Interviewer: A lone lysine stands on a helix beside a largely hydrophobic patch of our target, a bacterial BrnT family toxin. The binder is a nanobody, and numbering runs sequentially along each chain.

Target: MEFEWDEPRNELNIQKHGVSFLSAARVFDGPVFTVIENRKDYGEIRYISIGKVEVTELYVVYAVRNRRLRIISARRANRNERRKYREIFP

Starting nanobody: EVQLVESGGGLVQAGGSLGLSCSASGLTLEGKDSGWYRQAPGKQREFVARIFLEGITFYADTVKGRFTISRDNAKNTVYLQMNSLKPEDTAVYYCSSLETIDTEYWGQGTLVTVSS

Folding the sequences together gives this model.
Amino acid sequence: MEFEWDEPRNELNIQKHGVSFLSAARVFDGPVFTVIENRKDYGEIRYISIGKVEVTELYVVYAVRNRRLRIISARRANRNERRKYREIFP
Amino acid sequence: EVQLVESGGGLVQAGGSLGLSCSASGLTLEGKDSGWYRQAPGKQREFVARIFLEGITFYADTVKGRFTISRDNAKNTVYLQMNSLKPEDTAVYYCSSLETIDTEYWGQGTLVTVSS
């Protein structure tokens, strides 16, 4: 699985959320669940995957382009999102 | 009204193969995260496999290399191909599809019995 991102956006995400896009990409080394992001019209479909890196659940926003995942933002999952992850992958 | 309907369950000898189908109505499966779970008598429901996009699939360690999840978007159907079946694969198999974080649909289940 190949990933890409805008490096200035990665730097901003680290500053804002304490999460690098490299770290976020690692959630795809294990099981994730995914939904479509319905909050905004971006002109392309955006996805939200919830997955785990070590002991931390991450919320990763991305688009799929030419068989690559373009990471747009990432943050730690909130309580509801962590509960859902444990439901789907008990 | 959303419905997920599993089919293809039955009795099969250990070492055999069985294909399950999950057909959806009222919900388009393309682009959605869908999966299979199973529940054996007296046990908790167990994750089996999930599919999101073509090529983005996840499997429980207990079924890796033996089971394959796939989707046919034209038929609006998710499949589970089960090979090299073992008696411990005996369970009711459930299909699910996730529309939003808070909205997940489930089928009624199909029984798979693997005899030794």

Where do they meet?

Designer: CDR3 reaches that lysine, the target's Lys84, while CDR1 and CDR2 lie along the target's strands and loops, and framework residues cover its Ile88 and Phe89. Every structure and outcome here is a computed estimate, and none is a measurement.

Interviewer: Each step mutates the incumbent, the best design so far. Is it true that I56L, in CDR2, leaves binding unaffected?

Designer: No, predicted binding rises. Ile56 touches the target's Met1, and leucine keeps that contact while adding its Phe28. Branching farther from the backbone probably improves its reach into this hydrophobic corner. The mutation is kept.

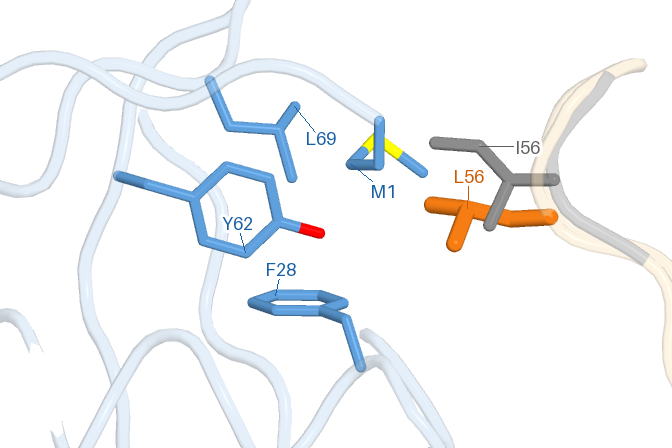
I56L near the target's Met1 and Phe28, with the old side chain gray, the new one orange and target residues blue. Dashes in these pictures mark polar contacts in a single prediction; the discussion ignores those that don't recur across predictions.

Interviewer: Characterise the outcome of E104Y, in CDR3.

Designer: Predicted binding is severely impaired. Glu104 lies against the target's Lys84 and forms a salt bridge with it. With tyrosine there is no reliable pose to inspect, though losing that charge pairing is a plausible cause. Glutamate stays.

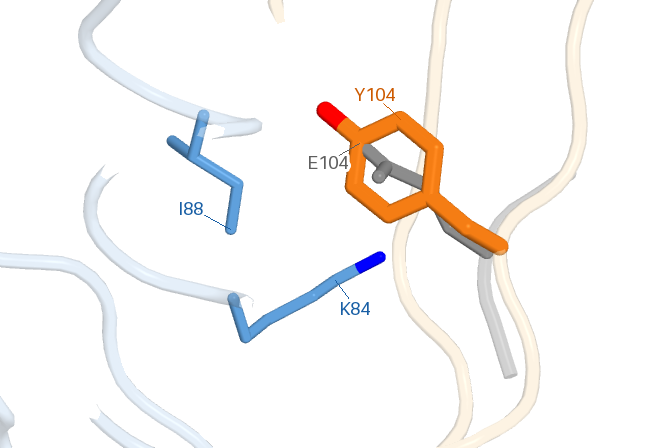
E104Y laid onto the earlier design's pose, near the target's Lys84 and Ile88.

Interviewer: What's the verdict on I101V with E104T, both in CDR3?

Designer: Unfavorable: weaker predicted binding. The shorter Val101 keeps the target's Lys84 but loses its Val35, and Thr104 offers Lys84 a hydrogen bond in place of the salt bridge. Either change could be responsible, and neither is kept.

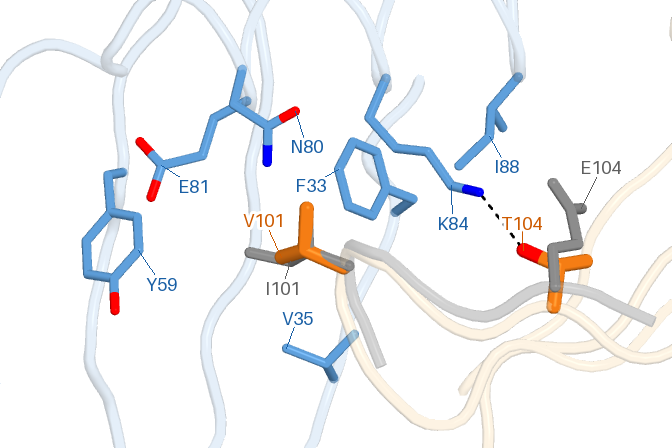
I101V and E104T near the target's Val35, Glu81 and Lys84.

Interviewer: Can G31L, in CDR1, out-bind the incumbent?

Designer: It can, by prediction. Glycine only grazes the target's Ile36, whereas leucine rests against it, probably burying hydrophobic surface that was going unused. This becomes the incumbent.

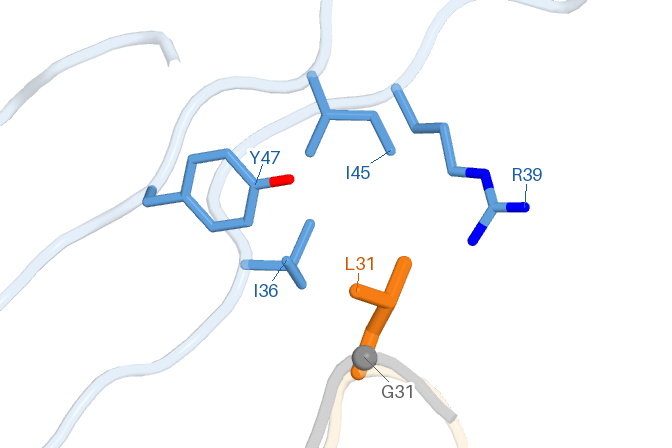
G31L near the target's Ile36, Ile45 and Tyr47.

Interviewer: Would G55P with T57I, in CDR2, leave binding unchanged?

Designer: No, it is expected to rise. Pro55 settles against the target's Met1, which glycine hardly reached, and the binder's Leu56 trades Met1 for the target's Val32. Position 57 has no lasting target contact before or after. Proline may also stiffen the loop, but the credit belongs to the pair, and both carry forward.

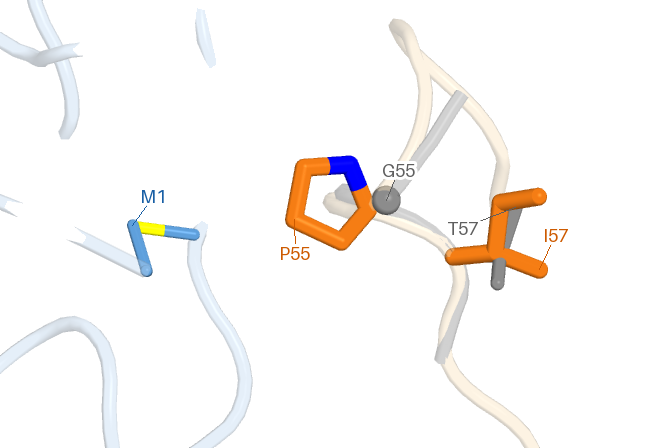
G55P and T57I, shown with the target's Met1.

Interviewer: How would you characterise P55W?

Designer: Predicted binding is essentially unchanged. Tryptophan keeps the target's Met1 and adds its Val64 and Leu69, while the binder's Leu56 loses the target's Val32. Gain and loss may cancel, so proline stays.

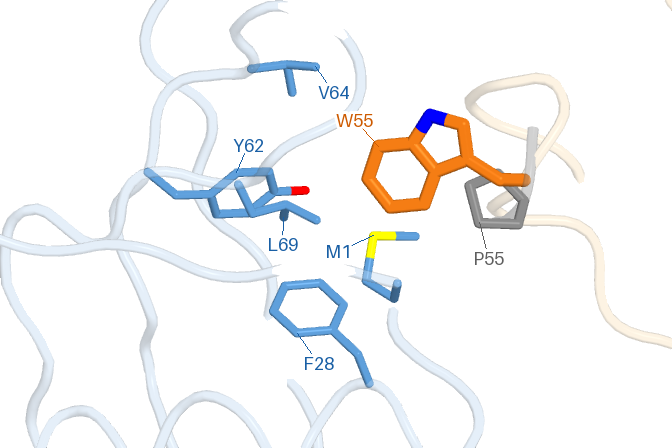
P55W near the target's Met1, Val64 and Leu69.

Interviewer: And the verdict on I101D?

Designer: Strongly unfavorable: much weaker predicted binding. The incumbent's Ile101 nestles among the target's Val35, Glu81 and Lys84. The aspartate variant has no dependable pose. A nearby lysine might seem to invite an acid, but burying one beside a valine and a glutamate is probably costly. Isoleucine stays.

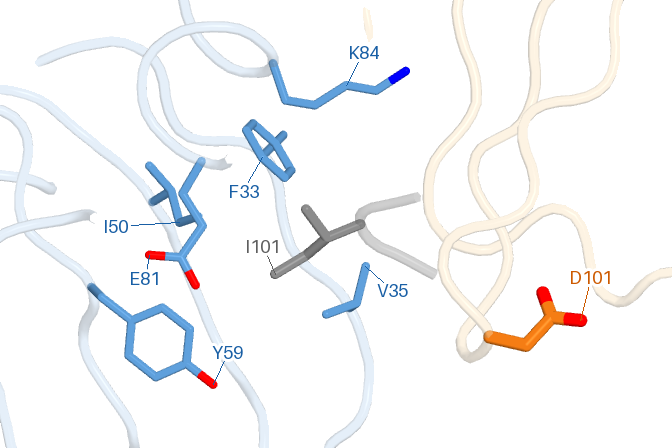
I101D laid onto the earlier design's pose, near the target's Val35, Glu81 and Lys84.

Interviewer: Can D33Q, in CDR1, beat the incumbent?

Designer: No, it falls short in the prediction. The binder's Asp33 lies against the target's Phe33 and hydrogen bonds to the backbone of its Thr34. Glutamine keeps both and adds a backbone bond to the target's Val32, while the binder's Ile101 shifts from the target's Val35 to Phe33. The longer side chain may disturb the fit nearby despite that extra bond. It is dropped.

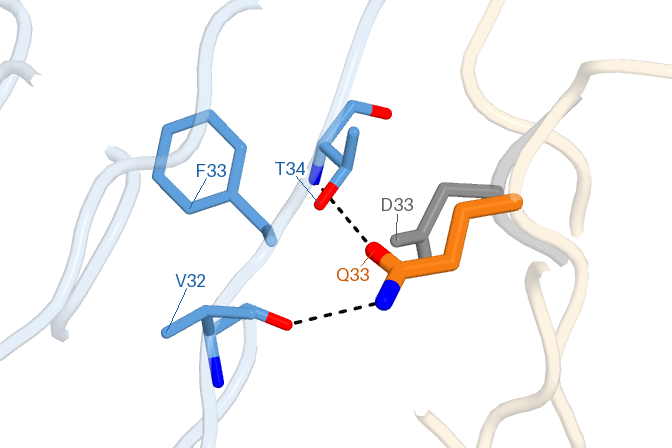
D33Q beside the target's Val32, Phe33 and Thr34.

Interviewer: Is it true that E99S with I101S, in CDR3, makes no difference?

Designer: No, predicted binding drops sharply. Glu99 only brushes the target's Val35, and Ser99 has no stable contact. Ser101 scarcely reaches the target's Val35 and Lys84, where isoleucine sat snugly. The binder's Leu53 gains the target's Tyr47, but its Leu56, Phe58 and Asp102 each lose a contact. I suspect the lost bulk at 101, though the mutations aren't separated. Both are discarded.

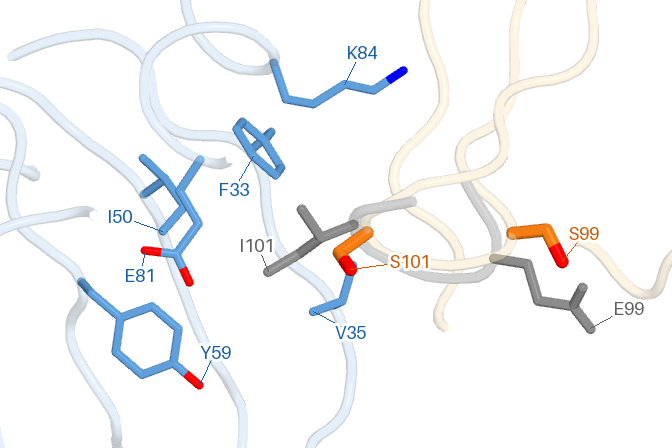
E99S and I101S near the target's Val35, Glu81 and Lys84.

Interviewer: Characterise D33N together with D102N.

Designer: Heavily impaired predicted binding. Asn33 keeps the bond to the target's Thr34 backbone but leaves its Phe33. In CDR3, Asn102 loses aspartate's hydrogen bond to the target's Asn80, and the binder's Ile101 and Glu104 lose some packing against that helix. These similarly shaped replacements each remove a negative charge, which may matter, but blame can't be assigned to either. The incumbent stands.

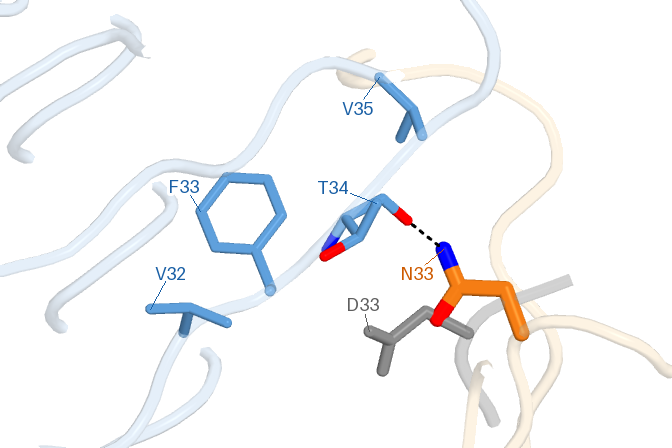
D33N beside the target's Val32, Phe33 and Thr34.

Interviewer: What's the verdict on L31I with F52L, in CDR1 and CDR2?

Designer: Very unfavorable: far weaker predicted binding. Ile31 keeps the target's Ile36 and adds its Ile45, and Leu52 touches the target's Thr34 and Tyr47 just as phenylalanine does. Elsewhere the binder's Asp33 slips from the target's Phe33 toward Thr34, and its Leu56 and Phe58 lose the target's Val32 and Phe89 respectively. The pair may unsettle the wider fit, and it isn't kept.

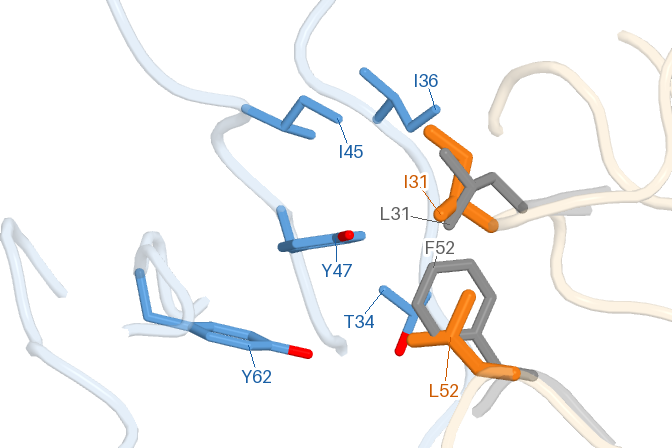
L31I and F52L near the target's Thr34, Ile36, Ile45 and Tyr47.

Interviewer: Can F52W with L53P, in CDR2, out-bind the incumbent?

Designer: No, it is predicted to fall far short. Trp52 still meets the target's Thr34 and Tyr47, and Pro53 gives up only leucine's faint touch on Tyr47. The contacts don't explain so large a loss, though a bigger ring or a constrained backbone might. Neither carries forward.

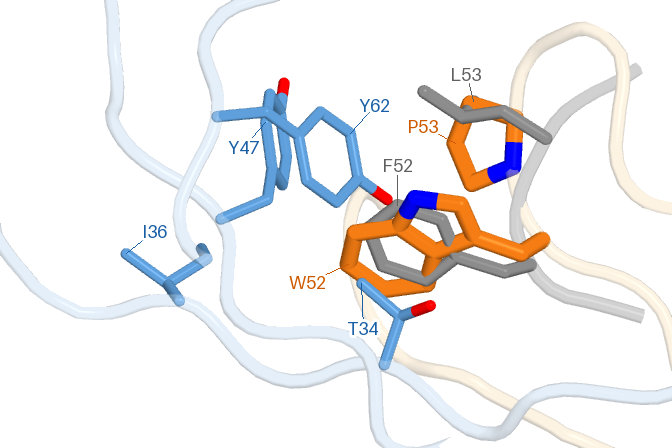
F52W and L53P near the target's Thr34 and Tyr47.

Interviewer: Would F52V alone leave binding unaffected?

Designer: No, predicted binding falls steeply. Valine holds the target's Thr34 but no longer reaches its Tyr47. This isolates position 52, and suggests that phenylalanine's flat ring has the size and shape to span both. It stays.

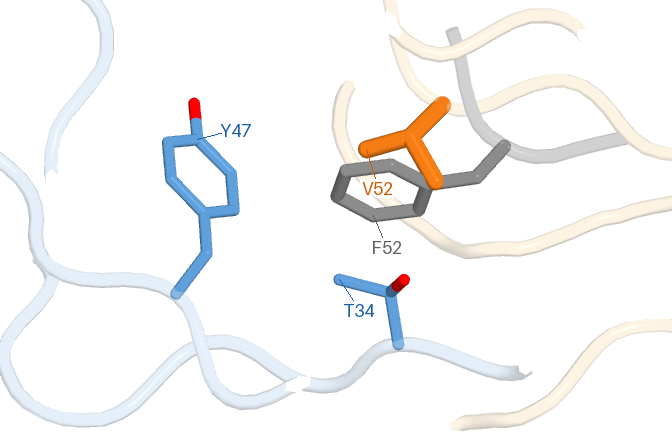
F52V beside the target's Thr34 and Tyr47.

Interviewer: Characterise P55F with F58Y, both in CDR2.

Designer: Binding is predicted to stay about level. Phe55 extends from the target's Met1 to its Val64 and Leu69, as tryptophan does. Tyr58 keeps phenylalanine's contacts with the target's Gly30, Pro31, Val32 and Phe89. The pair seems tolerated without benefit, so the incumbent holds.

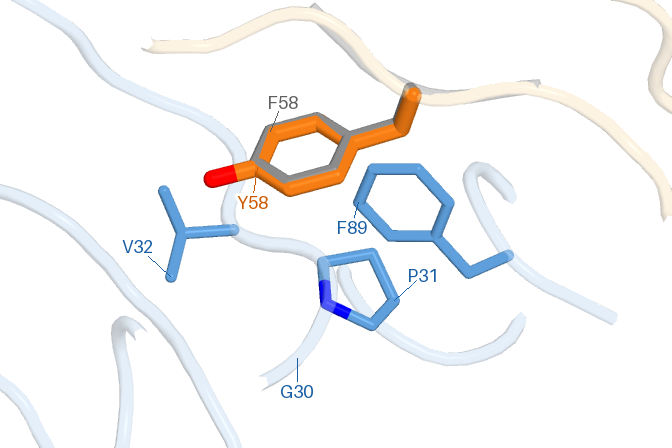
F58Y against the target's Gly30, Pro31, Val32 and Phe89.

Interviewer: Your verdict on D102Q?

Designer: Indifferent: no real predicted change. Glutamine loses the hydrogen bond to the target's Asn80 and only skims it, while the binder's Ile101 gains the target's Phe33. That bond and the charge at 102 therefore look dispensable here. Aspartate remains.

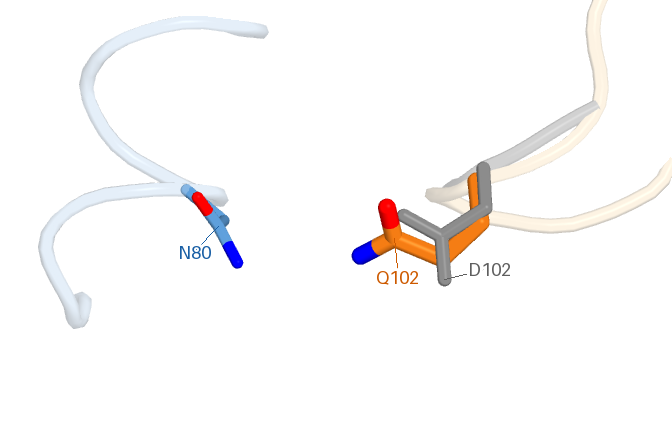
D102Q beside the target's Asn80.

Interviewer: Can F52I with F58Y outdo the incumbent?

Designer: No, it trails badly in the prediction. Ile52 keeps the target's Thr34 but loses its Tyr47, which the binder's Leu53 picks up. Tyr58 retains only the target's Pro31 and Val32, and the binder's Leu56 loses Val32. Since F58Y is tolerated alongside P55F and F52V is damaging alone, position 52 is the likelier cause. Both mutations are dropped.

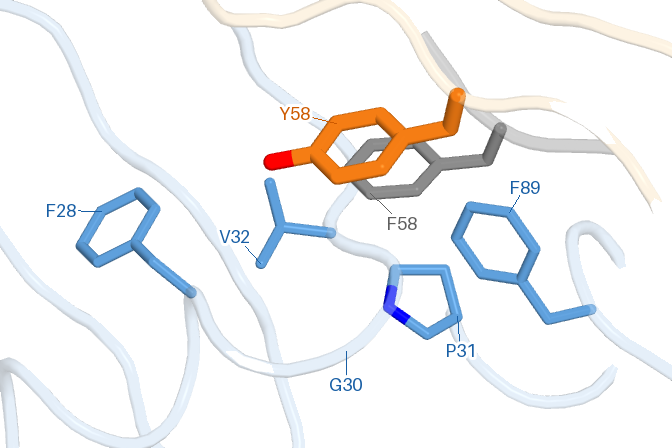
F58Y near the target's Gly30, Pro31, Val32 and Phe89.

Interviewer: Is it true that L53F leaves binding unaffected?

Designer: Yes, predicted binding is essentially the same. Leucine only grazes the target's Tyr47, while phenylalanine rests on it and on the target's Val64. The contacts don't show why that brings no gain. Leucine stays.

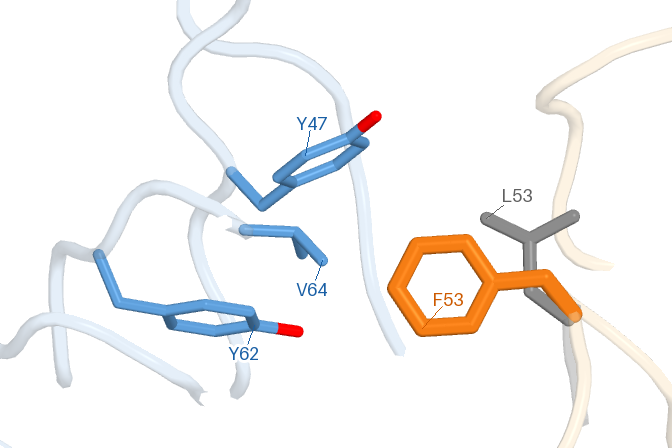
L53F near the target's Tyr47 and Val64.

Interviewer: Which design comes out best overall?

Designer: The one carrying G31L, G55P, T57I and I56L. It is predicted to bind far better than the start, with a confidently modelled interface.

Its sequence: EVQLVESGGGLVQAGGSLGLSCSASGLTLELKDSGWYRQAPGKQREFVARIFLEPLIFYADTVKGRFTISRDNAKNTVYLQMNSLKPEDTAVYYCSSLETIDTEYWGQGTLVTVSS

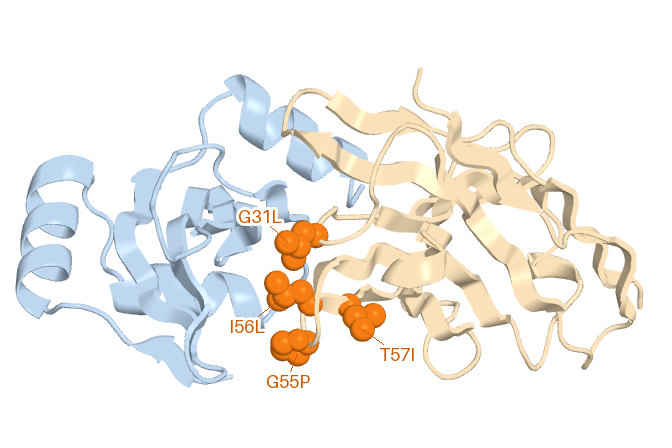
The final complex, with the target pale blue, the binder pale orange and side chains that differ from the start as orange spheres.

Interviewer: So what does this target want from a binder?

Designer: The predictions favor hydrophobic cover along its strands and loops. That means leucine at binder position 31 against the target's Ile36, leucine at 56 against its Phe28 and Val32, and proline at 55 on its Met1, paired with isoleucine at 57. They favor phenylalanine at 52 across the target's Thr34 and Tyr47, and isoleucine at 101 among its Val35, Glu81 and Lys84. The preferred polar anchors are the binder's Asp33 on the target's Thr34 backbone and its Glu104 opposite Lys84, even with the target's like-charged Glu87 close by.

The binder's aromatic at 58 covers the target's Gly30 to Val32 and Phe89. The binder's Leu98 meets the target's Phe33 and Val35, and its framework Tyr37, Phe47 and Arg50 cover the target's Ile88 to Pro90, though these four go untested.

Larger rings at binder positions 53 and 55 add contacts without predicted benefit, and 102 accepts glutamine. The predictions argue against replacing the binder's Phe52, making 101 smaller or charged, swapping Asp33 for an amide, or giving up the acid that faces the target's Lys84.